User: What is the target, and where does the antibody sit on it?

Expert: It is a helix-turn-helix transcriptional regulator from Caulobacteraceae. The antibody Fv is modelled against a patch of helices and adjoining loops. Every structure and every effect on binding described here is computed, not measured.

User: Here is the target: MKEHDKESTPNRLDVALGLRIRQRRKSLGVSQTALADAIGLTFQQIQKYERGFNRVSFSRLVDIAHALDCRVVDLIGDLDDASIPSPLFRQNTAHLRESGAPELLAAYSAAPPALRRVILKLVLEIAKDQQARQSDEDLAGEDERIAS

And the starting Fv: VH: DVQLQESGPSLVKPSQTLSLTCSVTGDSNIHTSWSWIRKFPGNRLEYMGYVNIHEQSKYNPSLKSRISITRDTSKNQYYLDLNSVTTEDTATYYCANMMRYYWGQGTLVTVSA VL: DIVLTQSPATLSVTPGNSVSLSCRASQSVEDDLHWYQQKSHESPRLLIKFASQSASGIPSRFSGSGSGTDFTLSINSVETEDFGMYFCQQDHQRPATFGGGTKLEIK

Folding the sequences together gives this model.
């Protein structure tokens, strides 16, 4: 009983993705059969994807997105980040918004490997020294706030 | 705009192979399927088949043994071959995109001795 | 194959009057029913998709209704440019099929 019910219950993310596929397809006026034909599936397979009863492989999702004149990211939207903690990728890319950061990375990537190591070592030493100075300033500023 | 242009012979003899080319120009989308449809005298329309993004083809069962639909994605061209034609294959042949509802102008093919 | 039966075969109308064209499917096609117009020496033009959704650029005098097996294309205040052939088409089940057509002509 429980085992059968678990196997028939679709994953909520697959249901949400399926709904977005359906909405995009209907907005373009594309039938399930036409979409299935375009990418080599059956009408029933598309129907199951749209209801979340079958998982959509990444390669299949790319085919679907392209047949529906959009990108995979347009179908996924924010389904992966609204209920999932901010991933390390977002932390690692936040710095790219700083002035000069894209230019720095481009230059670093163009440098020979030996020079990259030197550049990285220099930057890490600067950051380490800056962190030590910031700690000293925080302690000094704490004493001033207590006096005031 | 997307434009579809059918080309090929207008007269074919019985027992020969009817071969047509559909050339697609404009903002073409190679990530879709392309279809052939024909209209008989008397205005009956018949869906013949398609070729998809993976070069897989499916055909109307009434034509399966005689029909081949293929594509050359690099040229954005789509081909219909219909073998062993008879006078009953006289029709206007259209290439079409049934996802975007684009139709070619159609080409009349007459099969007669 | 799903058979689509259109009626009437020919419909004569005076411009300005309204008409309805019928399409009946031999089994349910849900809402996977589309309507085309074809004038002499032209390719088919999509009017209505999914039984009731107007295609881009189609005058509002064209509307569609129905689901399952019985479908109607309505043309309010027919204009002289509307004369020609009208076809229904289903792509619910392979192969896709077309109705036999209704000829709309001037009375």

What does the starting interface look like?

Expert: Numbering runs sequentially along each chain, and binder residues are marked heavy or light. Heavy Y50 and light R94 engage target D37, while heavy M99 rests on a nonpolar patch around target A38.

User: How does heavy S33D/Y50K with light D91S fare?

Expert: It underperforms by a wide margin in silico. Originally, heavy S33 touches target A38, heavy Y50 hydrogen-bonds to target D37, and light D91 to target S31 and T33. The variant has no reliable pose, so its contacts are unknown and no single change can be blamed.

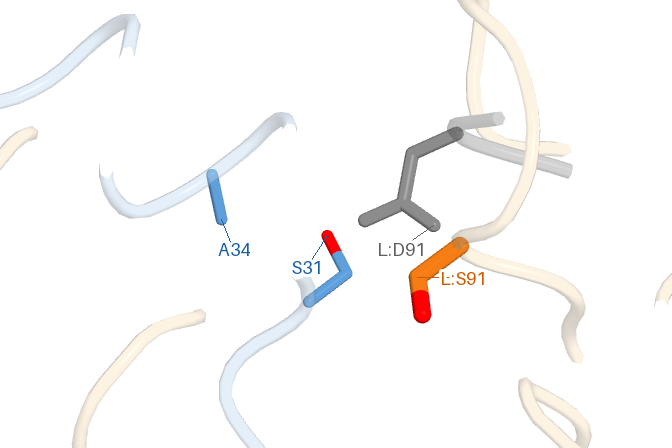
Light D91S beside target S31 and A34, with the old side chain gray, the new one orange and target residues blue. Only one of the repeated predictions is pictured each time, with dashes for its possible hydrogen bonds; the text counts only contacts that most of the models share.

User: What about heavy Y50V alone?

Expert: It comes out about level in the prediction, so the start remains the reference. Valine still touches target D37 but cannot hydrogen-bond to it, which suggests that the tyrosine's bond is dispensable here.

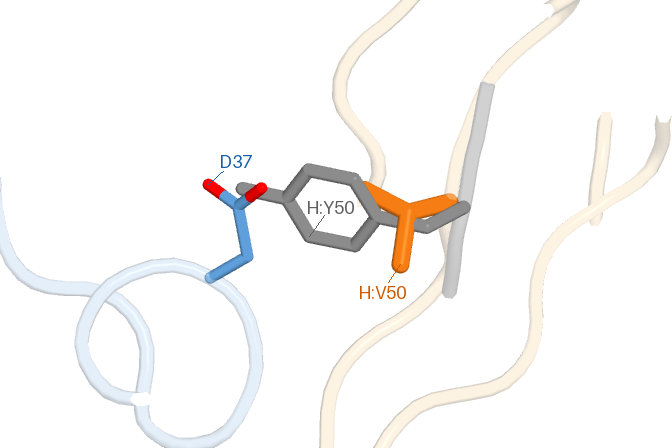
Heavy Y50V beside target D37.

User: And heavy Y50R/R100I?

Expert: This pair is computed to be strongly unfavorable. It replaces residues that hydrogen-bond to target D37 and the target A67 backbone. Arginine might seem suited to an aspartate, but no trustworthy pose emerges to show such a pairing.

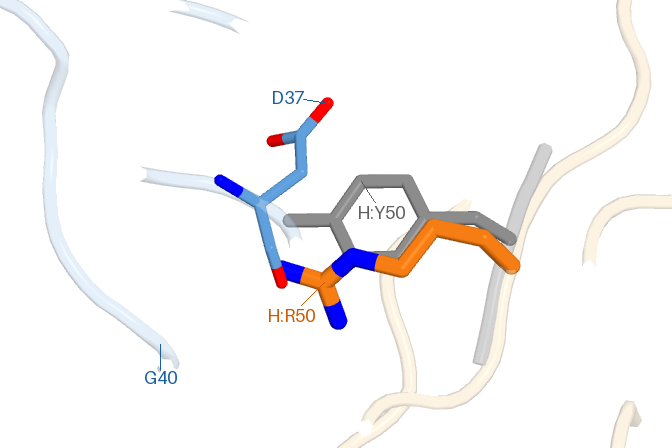
Heavy Y50R near target D37 and G40.

User: What happens with heavy H31Q/R100S?

Expert: It comes out behind in the prediction. In the reference, heavy H31 lies against target H66 and heavy R100 bonds to the target A67 backbone. The variant cannot be placed with confidence, leaving the cause open.

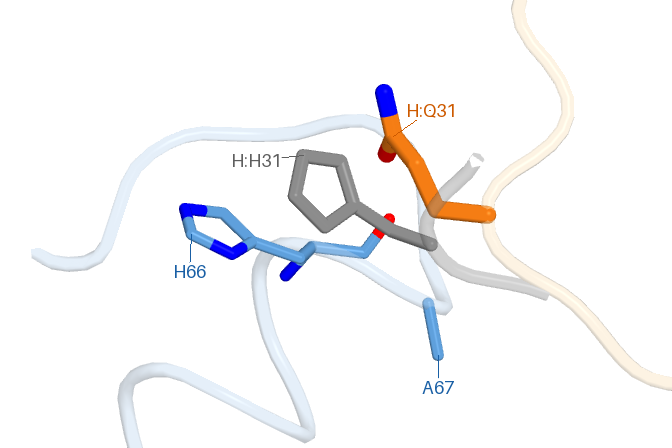
Heavy H31Q near target H66 and A67.

User: How about heavy R100M/Y101M with light R94Q?

Expert: It falls far behind in the prediction. The old heavy residues bond to the backbone of target A67 and G29, and light R94 forms a salt bridge with target D37. Removing those polar groups and charges plausibly hurts, though the new pose is too uncertain to tell.

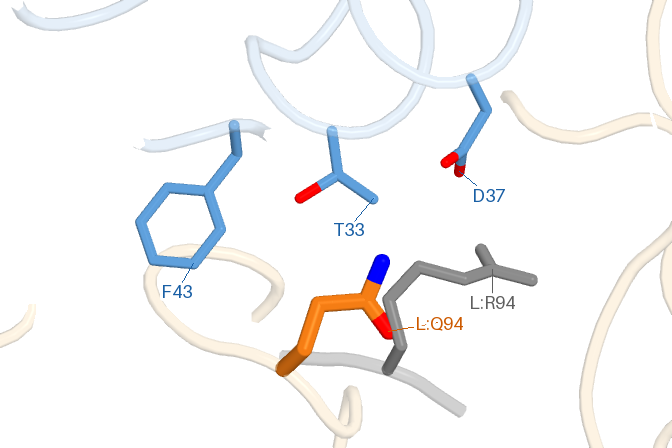
Light R94Q with target T33, D37 and F43.

User: What does heavy S33L do?

Expert: It outperforms the start in silico and becomes the reference. Serine touches only target A38, whereas leucine spans target A34, D37 and A38. The larger nonpolar side chain probably fills space over the two small alanines. Elsewhere, light K49 gains a bond to the target L28 backbone, and heavy H31 loses its packing against target H66.

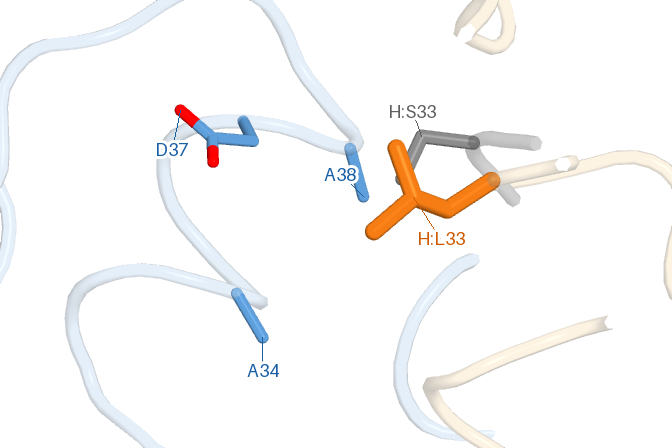
Heavy S33L with target A34, D37 and A38.

User: And heavy R100K with light Q93R?

Expert: The pair is computed to be favorable, and both changes are carried forward. Heavy R100 merely rests against target D69 in the reference, while lysine forms a salt bridge with it. Light Q93 has no lasting contact, while arginine reaches target F43. Either gain could outweigh the lost bridge between light D31 and target K26.

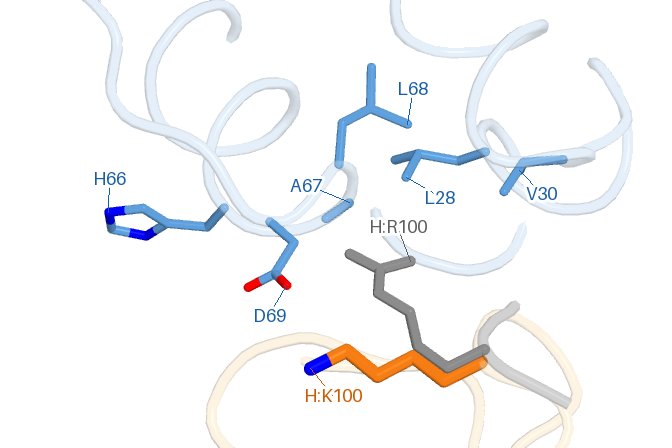
Heavy R100K near target A67, L68 and D69.

User: What about light Q53E?

Expert: It underperforms in silico. Glutamine hydrogen-bonds to the backbone of target K26, but glutamate only grazes that residue, and light K49 loses its bond to target L28. The bridge from light D31 to target K26 returns without compensating. This backbone probably prefers a hydrogen-bond donor, which glutamate's side chain lacks.

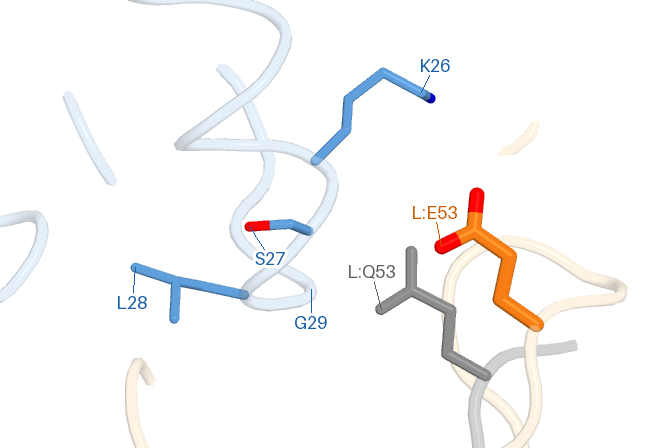
Light Q53E beside target K26 through G29.

User: How does heavy H31N with light D91F compare?

Expert: It comes out behind in the prediction. Phenylalanine keeps the bond from its own backbone to target S31 and lies against target T33 and A34, but gives up aspartate's side-chain bond to that serine. Heavy N31 loses histidine's faint touch on target H66. The missing bond may matter, but the changes are not separated.

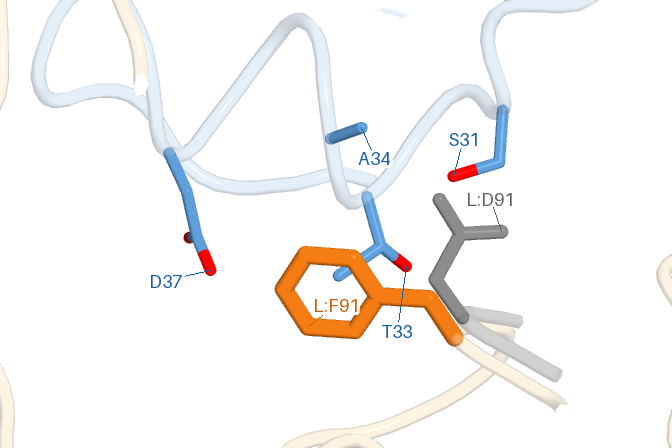
Light D91F with target S31, T33, A34 and D37.

User: And heavy H31T/Y50Q with light F50W?

Expert: That combination is computed to be unfavorable. Heavy T31 gains packing against target H66 and A67, heavy Q50 keeps the bond to target D37, and light W50 spreads beyond target K26 and G29 to R25, V30 and S31. However, heavy I53 loses its contacts with target A38, I39 and D63. The contacts do not clearly explain the result.

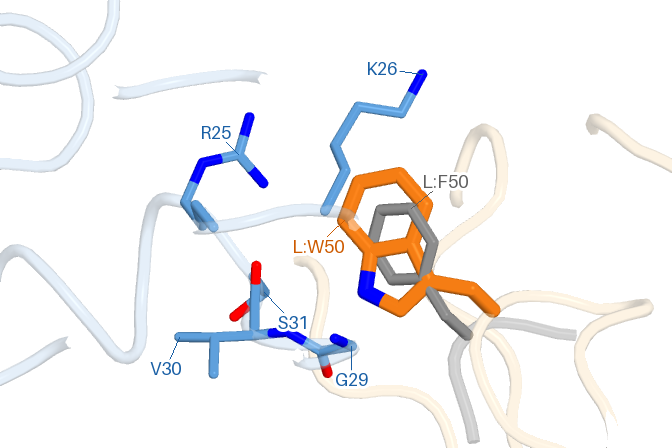
Light F50W with target R25, K26, G29, V30 and S31.

User: What about heavy Y50K with light H92Q?

Expert: It underperforms the reference in silico. Lysine turns the hydrogen bond with target D37 into a salt bridge, but light Q92 loses histidine's backbone bond to target T33, and heavy I53 again disengages. The new bridge may add little because light R94 already pairs with that aspartate.

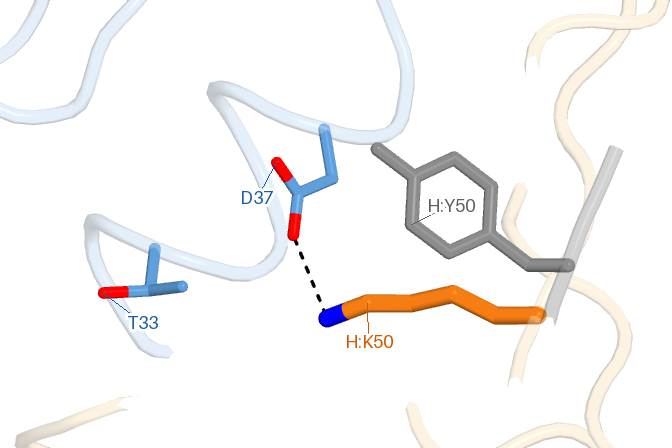
Heavy Y50K near target T33 and D37.

User: How does heavy H31R/T32G with light A96T do?

Expert: It comes out ahead in the prediction and becomes the reference. Where histidine only brushes target H66, heavy R31 hydrogen-bonds to it and packs against both it and target A67. Heavy position 32 still skims target A38, and light position 96 still has no stable contact. Heavy K100 and light Q53 gain bonds to the backbone of target A67 and G29, respectively.

The arginine is a plausible contributor, but no variant isolates it. Heavy I53 loses its contacts here too, so that loss alone need not set a variant back.

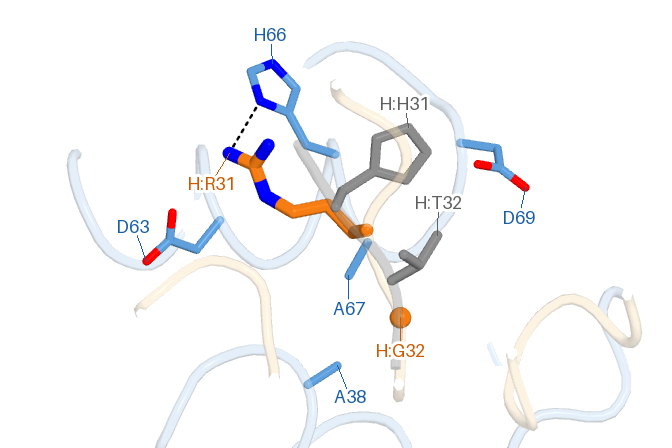
Heavy H31R/T32G with target A38, D63, H66, A67 and D69.

User: And heavy Y101R with light Q53E/A55V?

Expert: This variant is computed to be unfavorable. Heavy R101 bonds to the target G29 backbone, which tyrosine hardly reaches. Light E53 trades bonds to the backbone of target K26 and G29 for a salt bridge with that lysine, while light position 55 stays out of steady contact. Heavy K100 and light K49 also lose bonds to the target backbone, perhaps outweighing the gains.

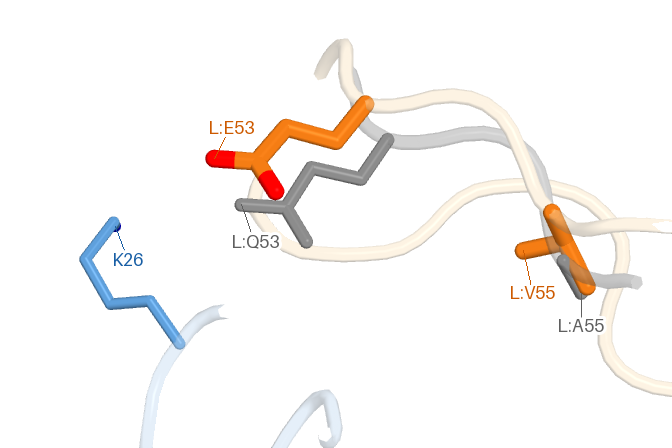
Light Q53E/A55V near target K26, with the old binder laid onto the new pose.

User: What does light K49R/R93K give?

Expert: In silico, it underperforms. Light R49 keeps lysine's contacts and adds a bond to the target S27 backbone, but light K93 loses the contact with target F43, and heavy R31 slips off target A67. Arginine's flat guanidinium group may suit the aromatic ring better than lysine's amine.

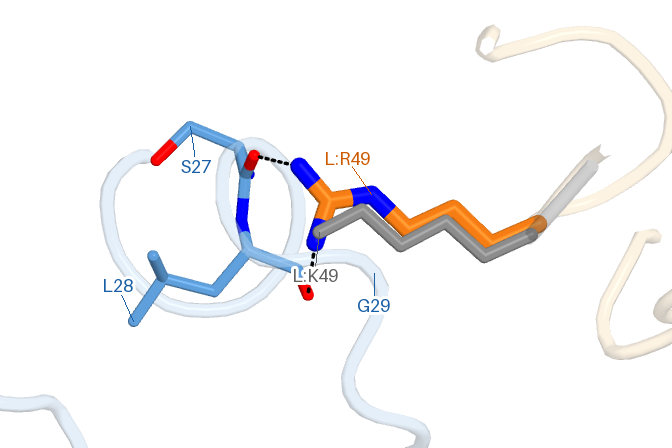
Light K49R beside target S27, L28 and G29.

User: What about heavy Y101R with only light Q53E?

Expert: It lands behind in the prediction, so the earlier setback does not require light A55V. Heavy R101 again bonds to target G29, but light E53 loses glutamine's bonds and scarcely meets target K26. Light K49 loses its bond to target L28, as in every variant with this glutamate.

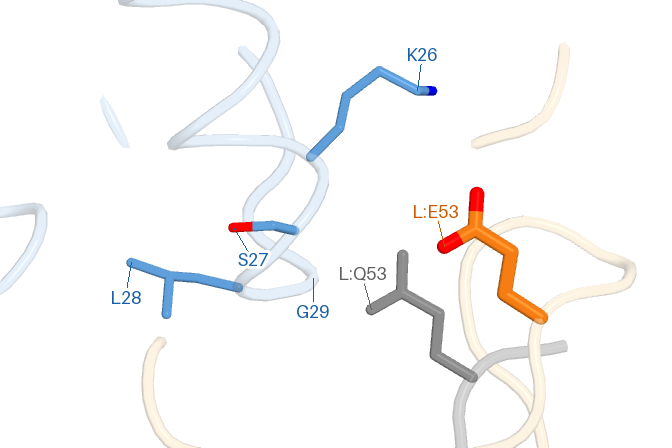
Light Q53E with target K26, S27, L28 and G29.

User: And heavy G32K with light D32G/R94D?

Expert: It is computed to be highly unfavorable. Heavy K32 gains a salt bridge with target D69, but light G32 loses the contact with target S31, and heavy R31 loses its packing. Light D94 replaces the salt bridge to target D37 with two negative charges close together, a likely source of repulsion.

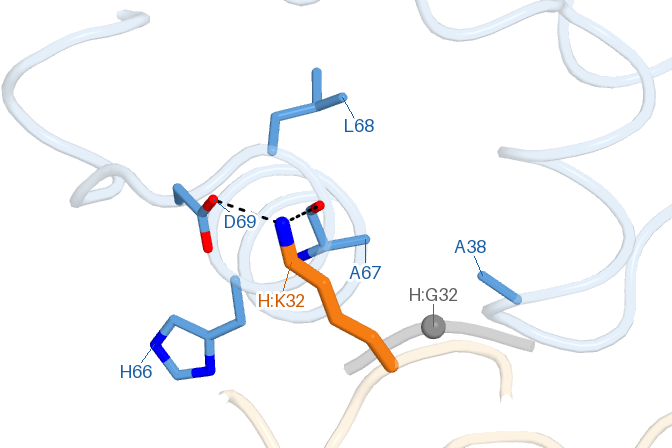
Heavy G32K near target A38, H66, A67 and D69.

User: Which design is best overall?

Expert: The one carrying heavy H31R/T32G/S33L/R100K and light Q93R/A96T. It far outperforms the start in silico, and its interface is predicted with confidence.

Its sequence is: VH: DVQLQESGPSLVKPSQTLSLTCSVTGDSNIRGLWSWIRKFPGNRLEYMGYVNIHEQSKYNPSLKSRISITRDTSKNQYYLDLNSVTTEDTATYYCANMMKYYWGQGTLVTVSA VL: DIVLTQSPATLSVTPGNSVSLSCRASQSVEDDLHWYQQKSHESPRLLIKFASQSASGIPSRFSGSGSGTDFTLSINSVETEDFGMYFCQQDHRRPTTFGGGTKLEIK

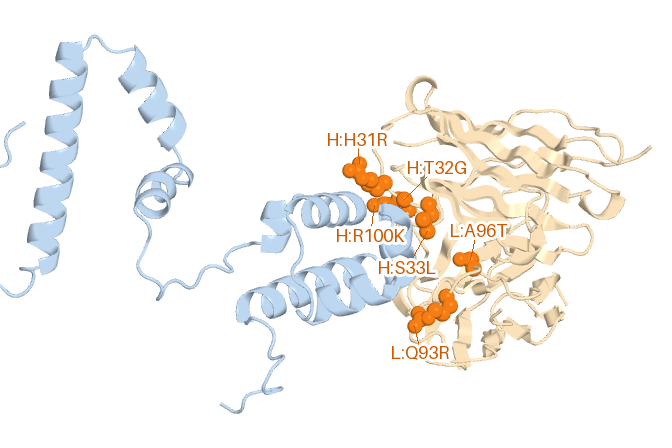
The whole final complex, with the target pale blue, the binder pale orange and side chains that differ from the start as orange spheres.

User: What does this target want from a binder?

Expert: The predictions favor nonpolar side chains around target A38, from heavy L33 and M99. The leucine is the only gain traced to a single change, and the methionine is never varied. They also favor positive partners for target D37 and D69, at light 94 and heavy 100, and arginines at heavy 31 and light 93 against target H66 and F43, although that evidence comes from combined changes. Hydrogen-bond donors at light 49 and 53 suit the target backbone from K26 to G29, and light D91 suits target S31.

Heavy 50 tolerates valine, while every variant with a positive residue there falls behind, always alongside other changes. The predictions argue against glutamate at light 53, against an acidic residue facing target D37, and against assuming that extra contacts make a better design.